# Substitutions in a nanobody against Acinetobacter baumannii dUTP diphosphatase

The target was dUTP diphosphatase from Acinetobacter baumannii.

Target sequence: SLFFNLCEILKLEFNELYKIYLGKNVLNEFRQKNGYKTGNYKKIWNKHEDNYYLFKIINELDVDKSEFCHLVYEKLDNQYQESFKS

Starting nanobody, numbered sequentially along the chain: QVQLQESGGGSVQAGGSLRLSCVASGSTFSIGRMDWYRQAPGKQRELVAGIGFLGSTDYGDFVKGRFTISRDNAKNTVYLQMDSLKPEDTAVYYCAAESIWSDDPNDLYWGHGTQVTVSS

Predicted complex (target, then binder):
């Protein structure tokens, strides 16, 4: 029925939105640990804002929820270090 | 667009315990980190404890293991268990929540506060 089809579509959309929500929480935690509130954090990583890299990482990952946040944090950290050191 | 409501404050004798609760309502997908702050008369507001959506915690130095922050994400609720209370803990306790979609770290939602009074 239309109702059940709509629920299936909304469930799929909520899963993608939930991944974005989780990823943004990880980025915000990363920012804080790297001096966001003290002004030491650099939001532009190699010509792009940190959100650009976050969404790139989210789109790359197809892993279980239990591993998702750890891997997002690790990849953000790697990209941040790469962007400011050679 | 987000409302925070504290409860659980009151008066207690030194050495006693209180449990504060803060329920978030409204646009709760805008909420990430949730914190407890306190302010005593004539003093600056100070962080008591904070907890991220993913469970990371931090505490103000004065807490020294006496308080425990926790959260129930399904209920959009954060708790502060306060044990071994001292008269110095007397203050208005405020719930605060991070606006996760904002790029301004000072863009917080604030509750109205709940009074905690610890008598000797």

Nothing here was measured at the bench; the structures and all changes in binding are a model's predictions.

## Step 1

G32Y/D103N/D104E sharply decreased predicted affinity. In the starting nanobody, Asp103 of CDR3 formed salt bridges with target Lys24, Arg31 and Lys43, whereas Gly32 and Asp104 only grazed the surface. The variant could not be placed reliably. Losing the charge that matched this basic patch was a likely cause, although the other substitutions may have contributed.

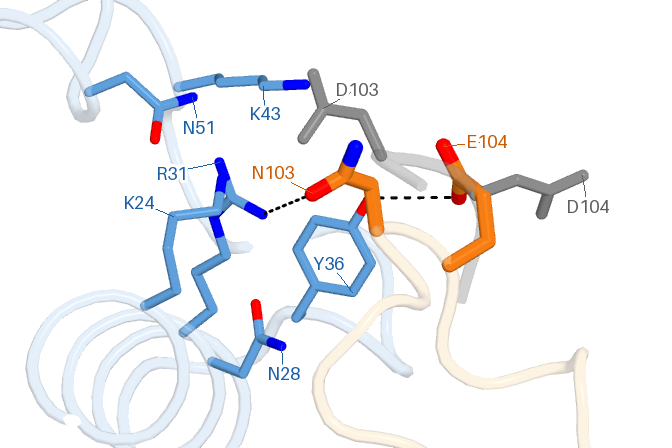
D103N and D104E near target Lys24, Arg31, Tyr36 and Lys43, with old side chains gray, new ones orange and target residues blue. These views use one predicted model apiece and draw its polar contacts as dashes; only those that persist from model to model count as bonds in the text.

## Step 2

I100M/W101F was computed to be strongly unfavorable. In CDR3, Ile100 had rested against target Tyr21, Lys24 and Asn25, and Trp101 against Ile20, Tyr21 and Lys24. No dependable binding mode remained. Both replacements were hydrophobic, which suggested that this helical surface needed a particular shape as well.

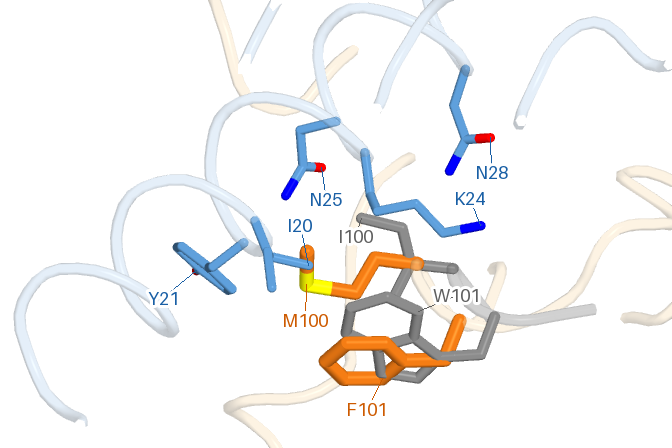
I100M and W101F beside target Ile20, Tyr21, Lys24 and Asn25.

## Step 3

D104I left predicted affinity essentially unchanged, so the starting design remained the incumbent. Either side chain only brushed target Tyr36, and a new hydrogen bond from binder Asp103 to target Asn51 brought no clear benefit. The acid at 104 appeared dispensable.

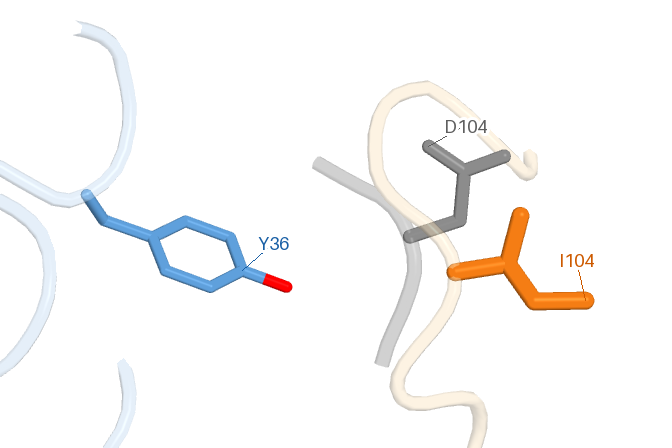
D104I next to target Tyr36.

## Step 4

With F29Q/D103R, predicted affinity decreased steeply. Binder Phe29 had only skimmed target Tyr21, while the arginine put a positive charge where Asp103 had paired with target Lys24, Arg31 and Lys43. Repulsion was plausible, but there was no trustworthy complex in which to check it.

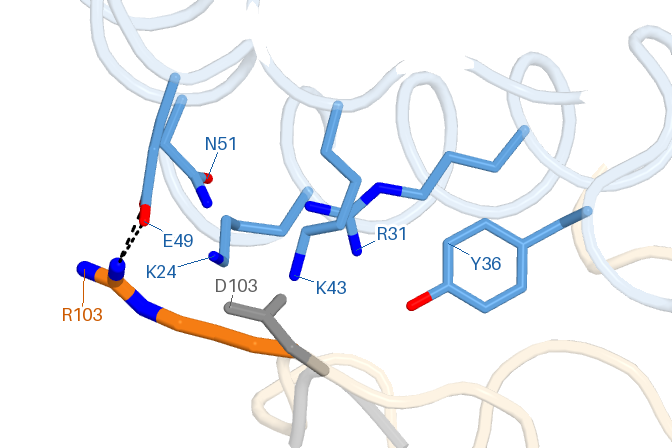
D103R among target Lys24, Arg31, Lys43 and Glu49.

## Step 5

R33K/I100W/W101E was highly unfavorable in the calculation, and the binding geometry became uncertain. Lysine kept the charge with which binder Arg33 had bridged to target Glu29. The CDR3 substitutions were more drastic, adding bulk at 100 and replacing the ring that covered target Ile20 and Tyr21 with a carboxylate. Either could have spoiled the packing.

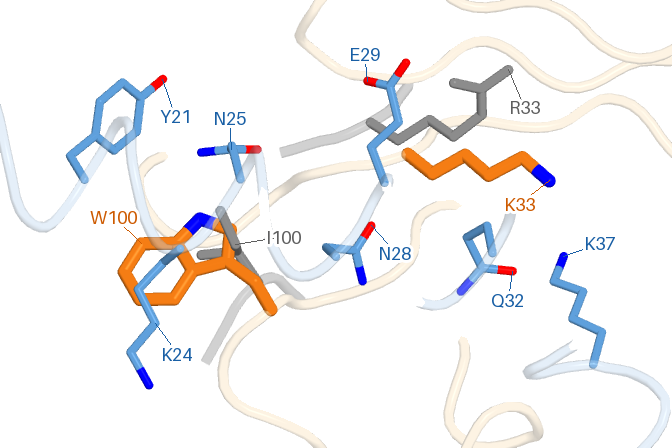
I100W and R33K with target Tyr21, Lys24, Asn25 and Glu29.

## Step 6

G32R/L54I decreased predicted affinity. Binder Gly32 had lain just within reach of target Tyr21 and Asn25, and Leu54 in CDR2 had leaned on target Cys69. The model could not settle on a placement for the variant. Arginine may have lacked room, or isoleucine's branching near the backbone may have fitted poorly.

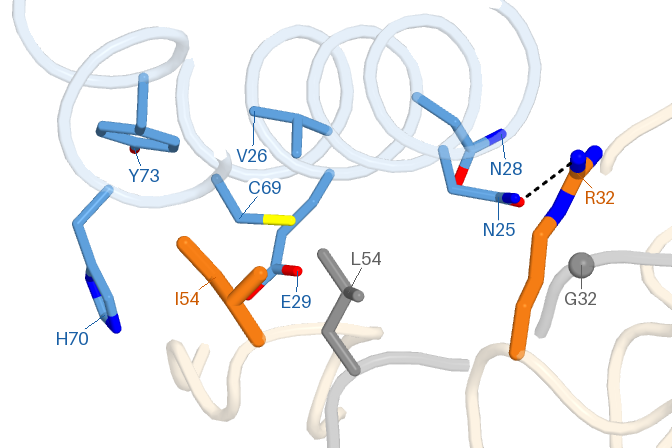
L54I and G32R near target Asn25, Val26, Glu29 and Cys69.

## Step 7

D103T/D104S/P105D brought a large decrease in predicted affinity. It removed both the carboxylate that engaged the target's basic patch and the proline ring that lay against target Tyr36. No convincing complex emerged, so an aspartate at 105 apparently could not make up for those losses.

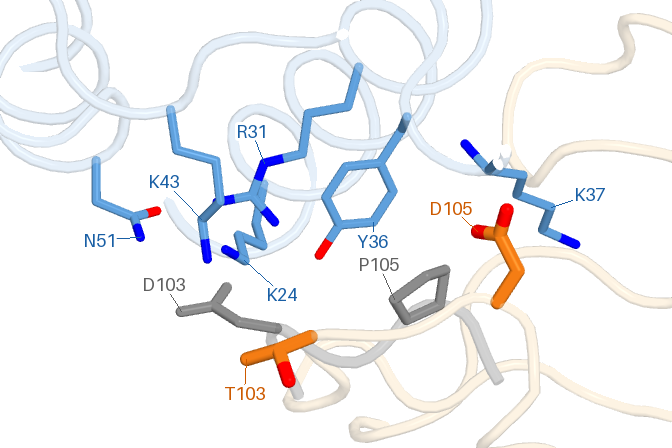
D103T and P105D laid onto the earlier design's pose, with target Arg31, Tyr36, Lys37 and Lys43.

## Step 8

E98A/W101F was computed to be very unfavorable, leaving the nanobody's position unresolved. Alanine could not reproduce the hydrogen bond from binder Glu98 to target Asn28, and phenylalanine offered the helix less surface than tryptophan. W101F also featured in step 2, making it a suspect, though it was never tested alone.

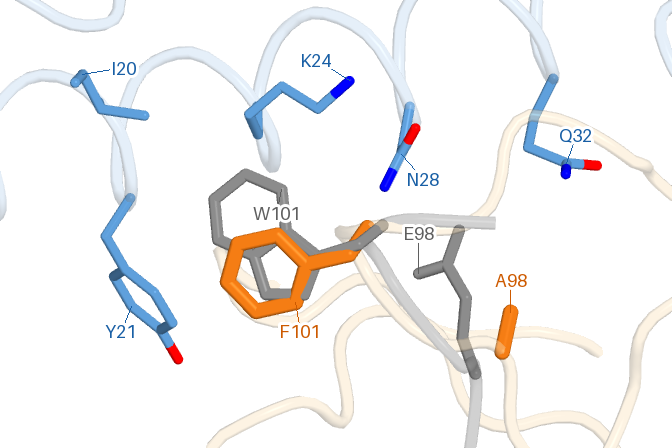
W101F and E98A alongside target Ile20, Tyr21, Lys24 and Asn28.

## Step 9

T57K was computed to be neutral and was not kept at this step. Neither threonine nor lysine at this CDR2 position held a persistent contact with the target, which probably explained the tolerance for added charge.

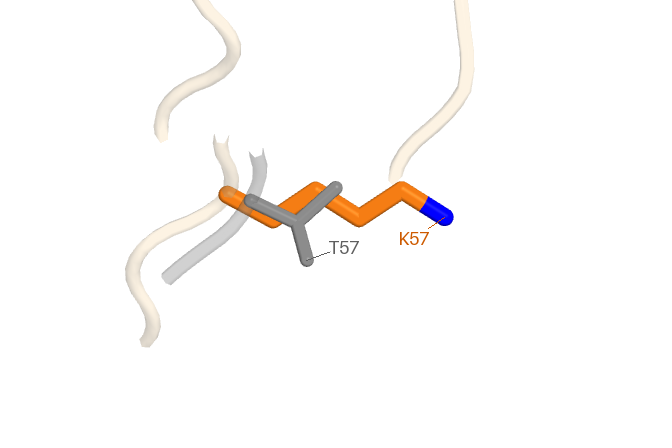
T57K, with no target residue close enough to draw.

## Step 10

After R33K/E98Q/D103T, predicted affinity decreased greatly. The original residues had supplied a salt bridge to target Glu29, a hydrogen bond to Asn28 and the pairing with the basic patch, respectively. The variant had no reliable bound structure. Loss of binder Asp103 was again a reasonable explanation, but was not isolated.

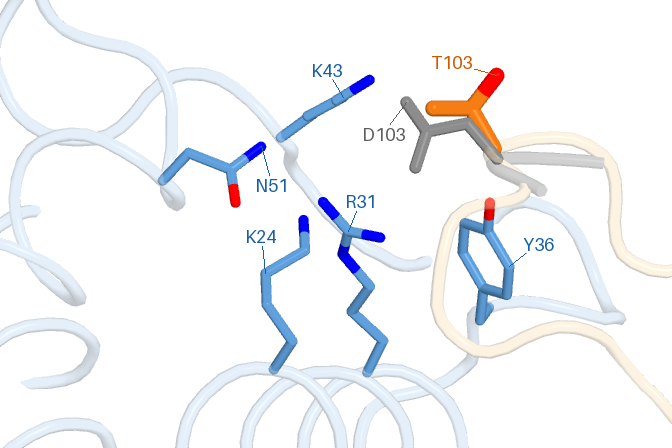
D103T facing target Lys24, Arg31, Tyr36 and Lys43.

## Step 11

I100Y/S102T came out as strongly unfavorable in the model, with no well-defined complex. Binder Ser102 had scarcely reached target Arg31, whereas Ile100 had nestled among target Tyr21, Lys24 and Asn25. As in step 5, an aromatic ring at 100 may have been too large.

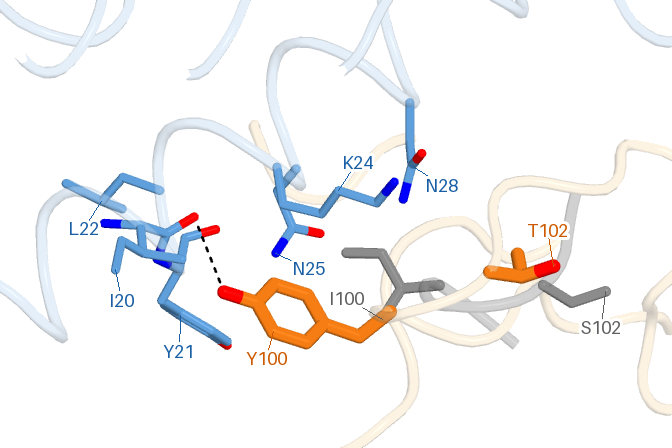
I100Y and S102T with target Tyr21, Lys24, Asn25 and Asn28.

## Step 12

R33M increased predicted affinity, and the variant became the incumbent. This CDR1 position gave up its salt bridge to target Glu29 and packed against Gln32 instead. Binder Asp35 gained a salt bridge to target Lys37, Phe53 a backbone hydrogen bond to target Glu29, and Leu54 contact with target Asn25. In exchange, binder Ile31 lost its backbone hydrogen bond to target Tyr21, and Phe53 and Trp101 lost packing against target Leu22 and Tyr21, respectively.

An exposed salt bridge often yields little because both charges must shed water. Methionine seemingly let the loops settle into a better overall fit.

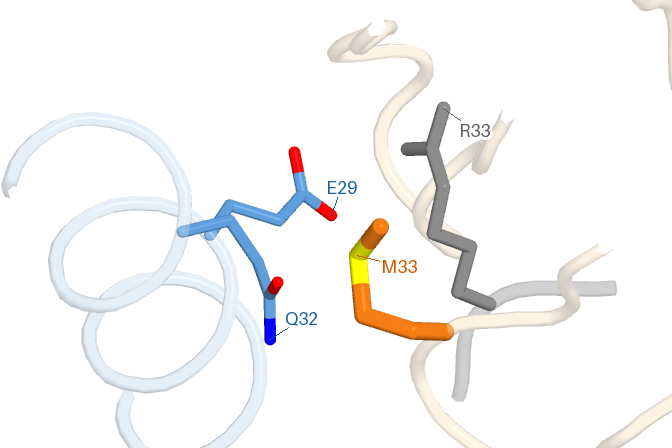
R33M beside target Glu29 and Gln32.

## Step 13

D35S/S56E/E98S markedly decreased predicted affinity. In the new incumbent, Asp35 and Glu98 both formed salt bridges with target Lys37, and Ser56 sat against target Glu29. The variant, which could not be positioned with confidence, removed both acidic partners of the lysine and added an acid near the glutamate. Either electrostatic change could have been costly.

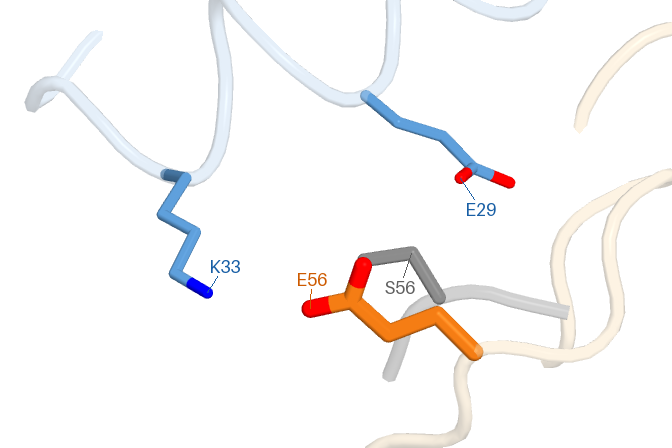
S56E near target Glu29 and Lys33.

## Step 14

G32L alone caused a large decrease in predicted affinity. Binder Gly32 had made only glancing contact with target Asn25, so lost contacts did not explain why the complex became uncertain. Perhaps there was no space for a large side chain, or CDR1 needed a backbone conformation that glycine adopts easily. Both ideas fitted the tyrosine and arginine variants of steps 1 and 6.

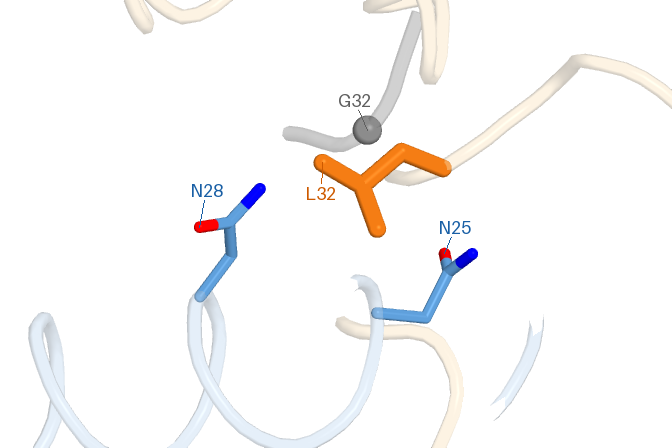
G32L next to target Asn25 and Asn28.

## Step 15

F53R/E98D was computed to be favorable and joined R33M in the incumbent. Binder Arg53 preserved phenylalanine's packing against target Tyr21 and Asn25 and the backbone hydrogen bond to Glu29, while adding a hydrogen bond to Tyr21. Arginine's long stem and polar tip plausibly suited this partly polar surface.

The shorter Asp98 traded a salt bridge with target Lys37 for a hydrogen bond to Asn28. Binder Phe29 also gained a backbone hydrogen bond to target Tyr21 and Ile100 packed against target Asn28, while Trp101 drew away from target Ile20. The benefit could not be assigned to either substitution alone.

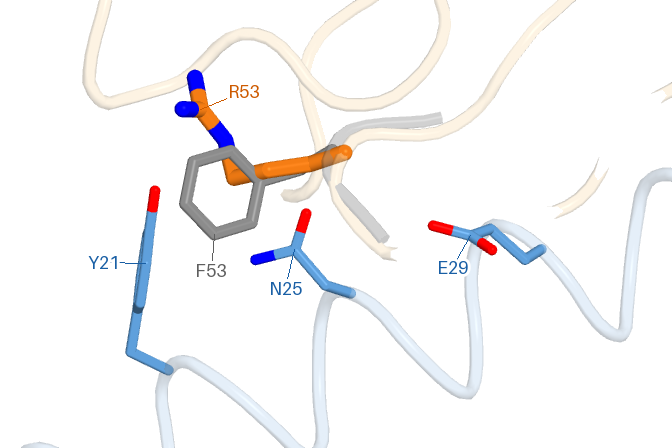
F53R with target Tyr21, Asn25 and Glu29.

## Step 16

G52T/R53L decreased predicted affinity severely and gave no credible placement. Leucine lacked the polar tip with which Arg53 could hydrogen bond to target Tyr21, but so had the earlier phenylalanine, which supported a defined complex. Leucine's shape, or crowding by threonine where Gly52 had just reached target Glu29, may therefore have mattered too.

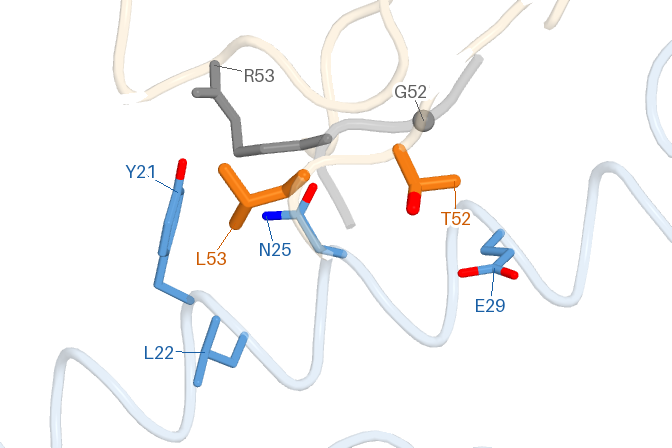
R53L and G52T near target Tyr21, Leu22, Asn25 and Glu29.

## Step 17

With F29W/S56L/T57K, predicted affinity increased, and all three substitutions entered the incumbent. Binder Leu56 kept serine's contacts with target Glu29 and extended the packing to Lys33 and Tyr73. Trp29 engaged target Tyr21 much as phenylalanine had, while Lys57 lost a backbone hydrogen bond that Thr57 had by then formed with target Lys33.

Binder Met33 added a backbone hydrogen bond to target Asn28 and packing against Glu29, and binder Asp58 met target Gln32. Leucine covering a lysine stem and an aromatic ring was an attractive explanation, though its contribution was not separated from the others.

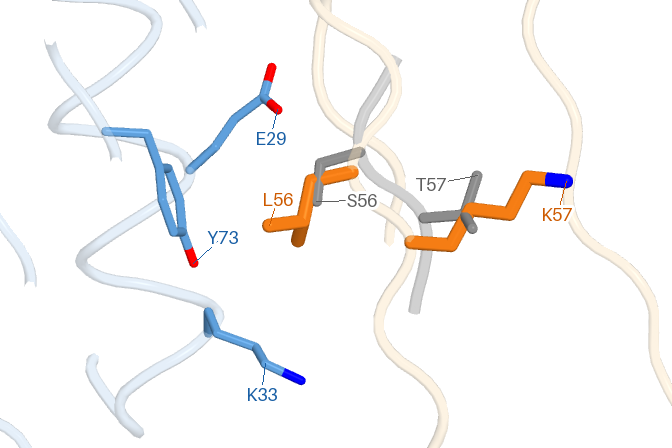
S56L and T57K alongside target Glu29, Lys33 and Tyr73.

## Step 18

W29F/P105L was computed to be strongly unfavorable. Position 29 kept its interactions with target Tyr21. Leu105 reached beyond proline's contact with target Tyr36 to Asn28, Arg31 and Gln32, and made a backbone hydrogen bond to Lys37. Binder Tyr37, Trp101 and Asp104 gained contacts too.

However, binder Met33 and Asp98 lost their hydrogen bonds to target Asn28, and Asp98 no longer rested against target Lys37. Leucine may have displaced interactions worth more than those it added, or loosened a loop that proline had stiffened. The smaller ring at 29 could also have contributed.

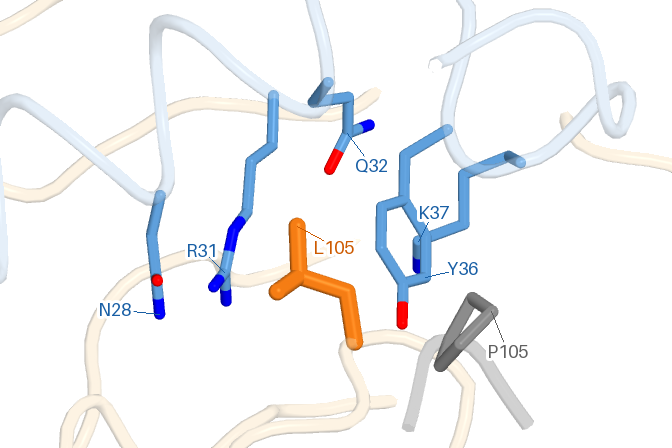
P105L among target Asn28, Arg31, Gln32, Tyr36 and Lys37.

## Step 19

G55V/S99L decreased predicted affinity, leaving the incumbent in place. Binder Val55 gained a backbone hydrogen bond to target Glu29, which glycine had only grazed, and position 99 stayed at the fringe of target Asn28. Binder Leu56 shifted its packing from target Tyr73 to Gln32, which binder Asp58 ceased to pack against. That CDR2 rearrangement may have outweighed the new bond.

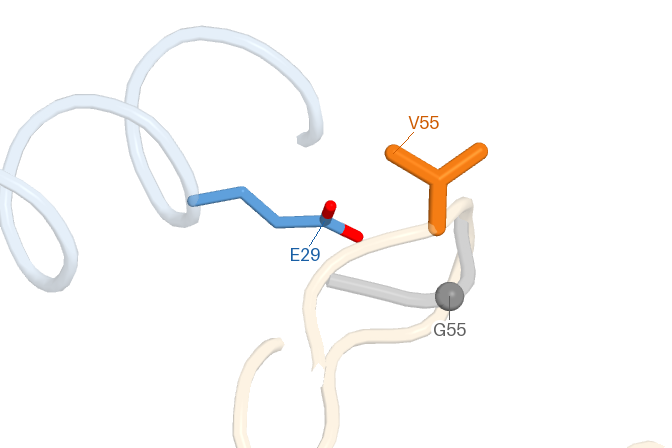
G55V beside target Glu29.

## The resulting design

The best design was the incumbent from step 17, carrying F29W/R33M/F53R/S56L/T57K/E98D. Its predicted affinity was far higher than the starting nanobody's, and its interface was modelled with confidence.

Final sequence: QVQLQESGGGSVQAGGSLRLSCVASGSTWSIGMMDWYRQAPGKQRELVAGIGRLGLKDYGDFVKGRFTISRDNAKNTVYLQMDSLKPEDTAVYYCAADSIWSDDPNDLYWGHGTQVTVSS

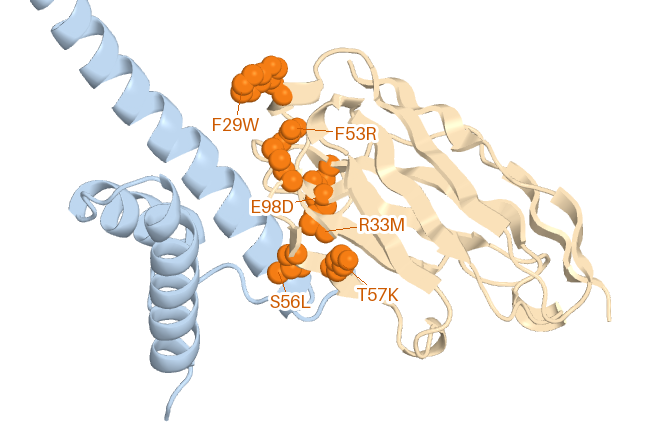
The whole final complex, with the target pale blue, the binder pale orange and side chains that differ from the start as orange spheres.

## What the predictions favored

Along the target helix from Ile20 to Lys33, the predictions favored well-fitted packing supported by hydrogen bonds. On the binder, that meant an aromatic residue at 29 and arginine at 53 against target Tyr21, methionine at 33 against target Glu29 and Gln32, and leucines at 54 and 56 reaching target Cys69 and Tyr73. Binder Ile100 and Trp101 covered the region around target Lys24. Among the retained substitutions, only R33M was shown to raise predicted affinity by itself.

The target's basic residues were best matched by acids. In the final model, binder Asp103 paired with target Arg31 and Lys43 despite the nearby Glu49 and Asp50. Binder Asp35 and Asp98 both formed salt bridges with target Lys37, with Asp98 also hydrogen bonding to target Asn28, and binder Pro105 lay against target Tyr36.

The predictions argued against a large side chain at binder position 32. On the less direct evidence of combined substitutions, they also disfavored removing those acids, enlarging Gly52 or Gly55, putting an aromatic ring at 100, and replacing Trp101 or Pro105. Positions 57 and 104 tolerated the single substitutions tried. Extra contacts did not guarantee higher predicted affinity, and the favored design kept its hydrogen bonds to target Asn28 and its packing against target Tyr73.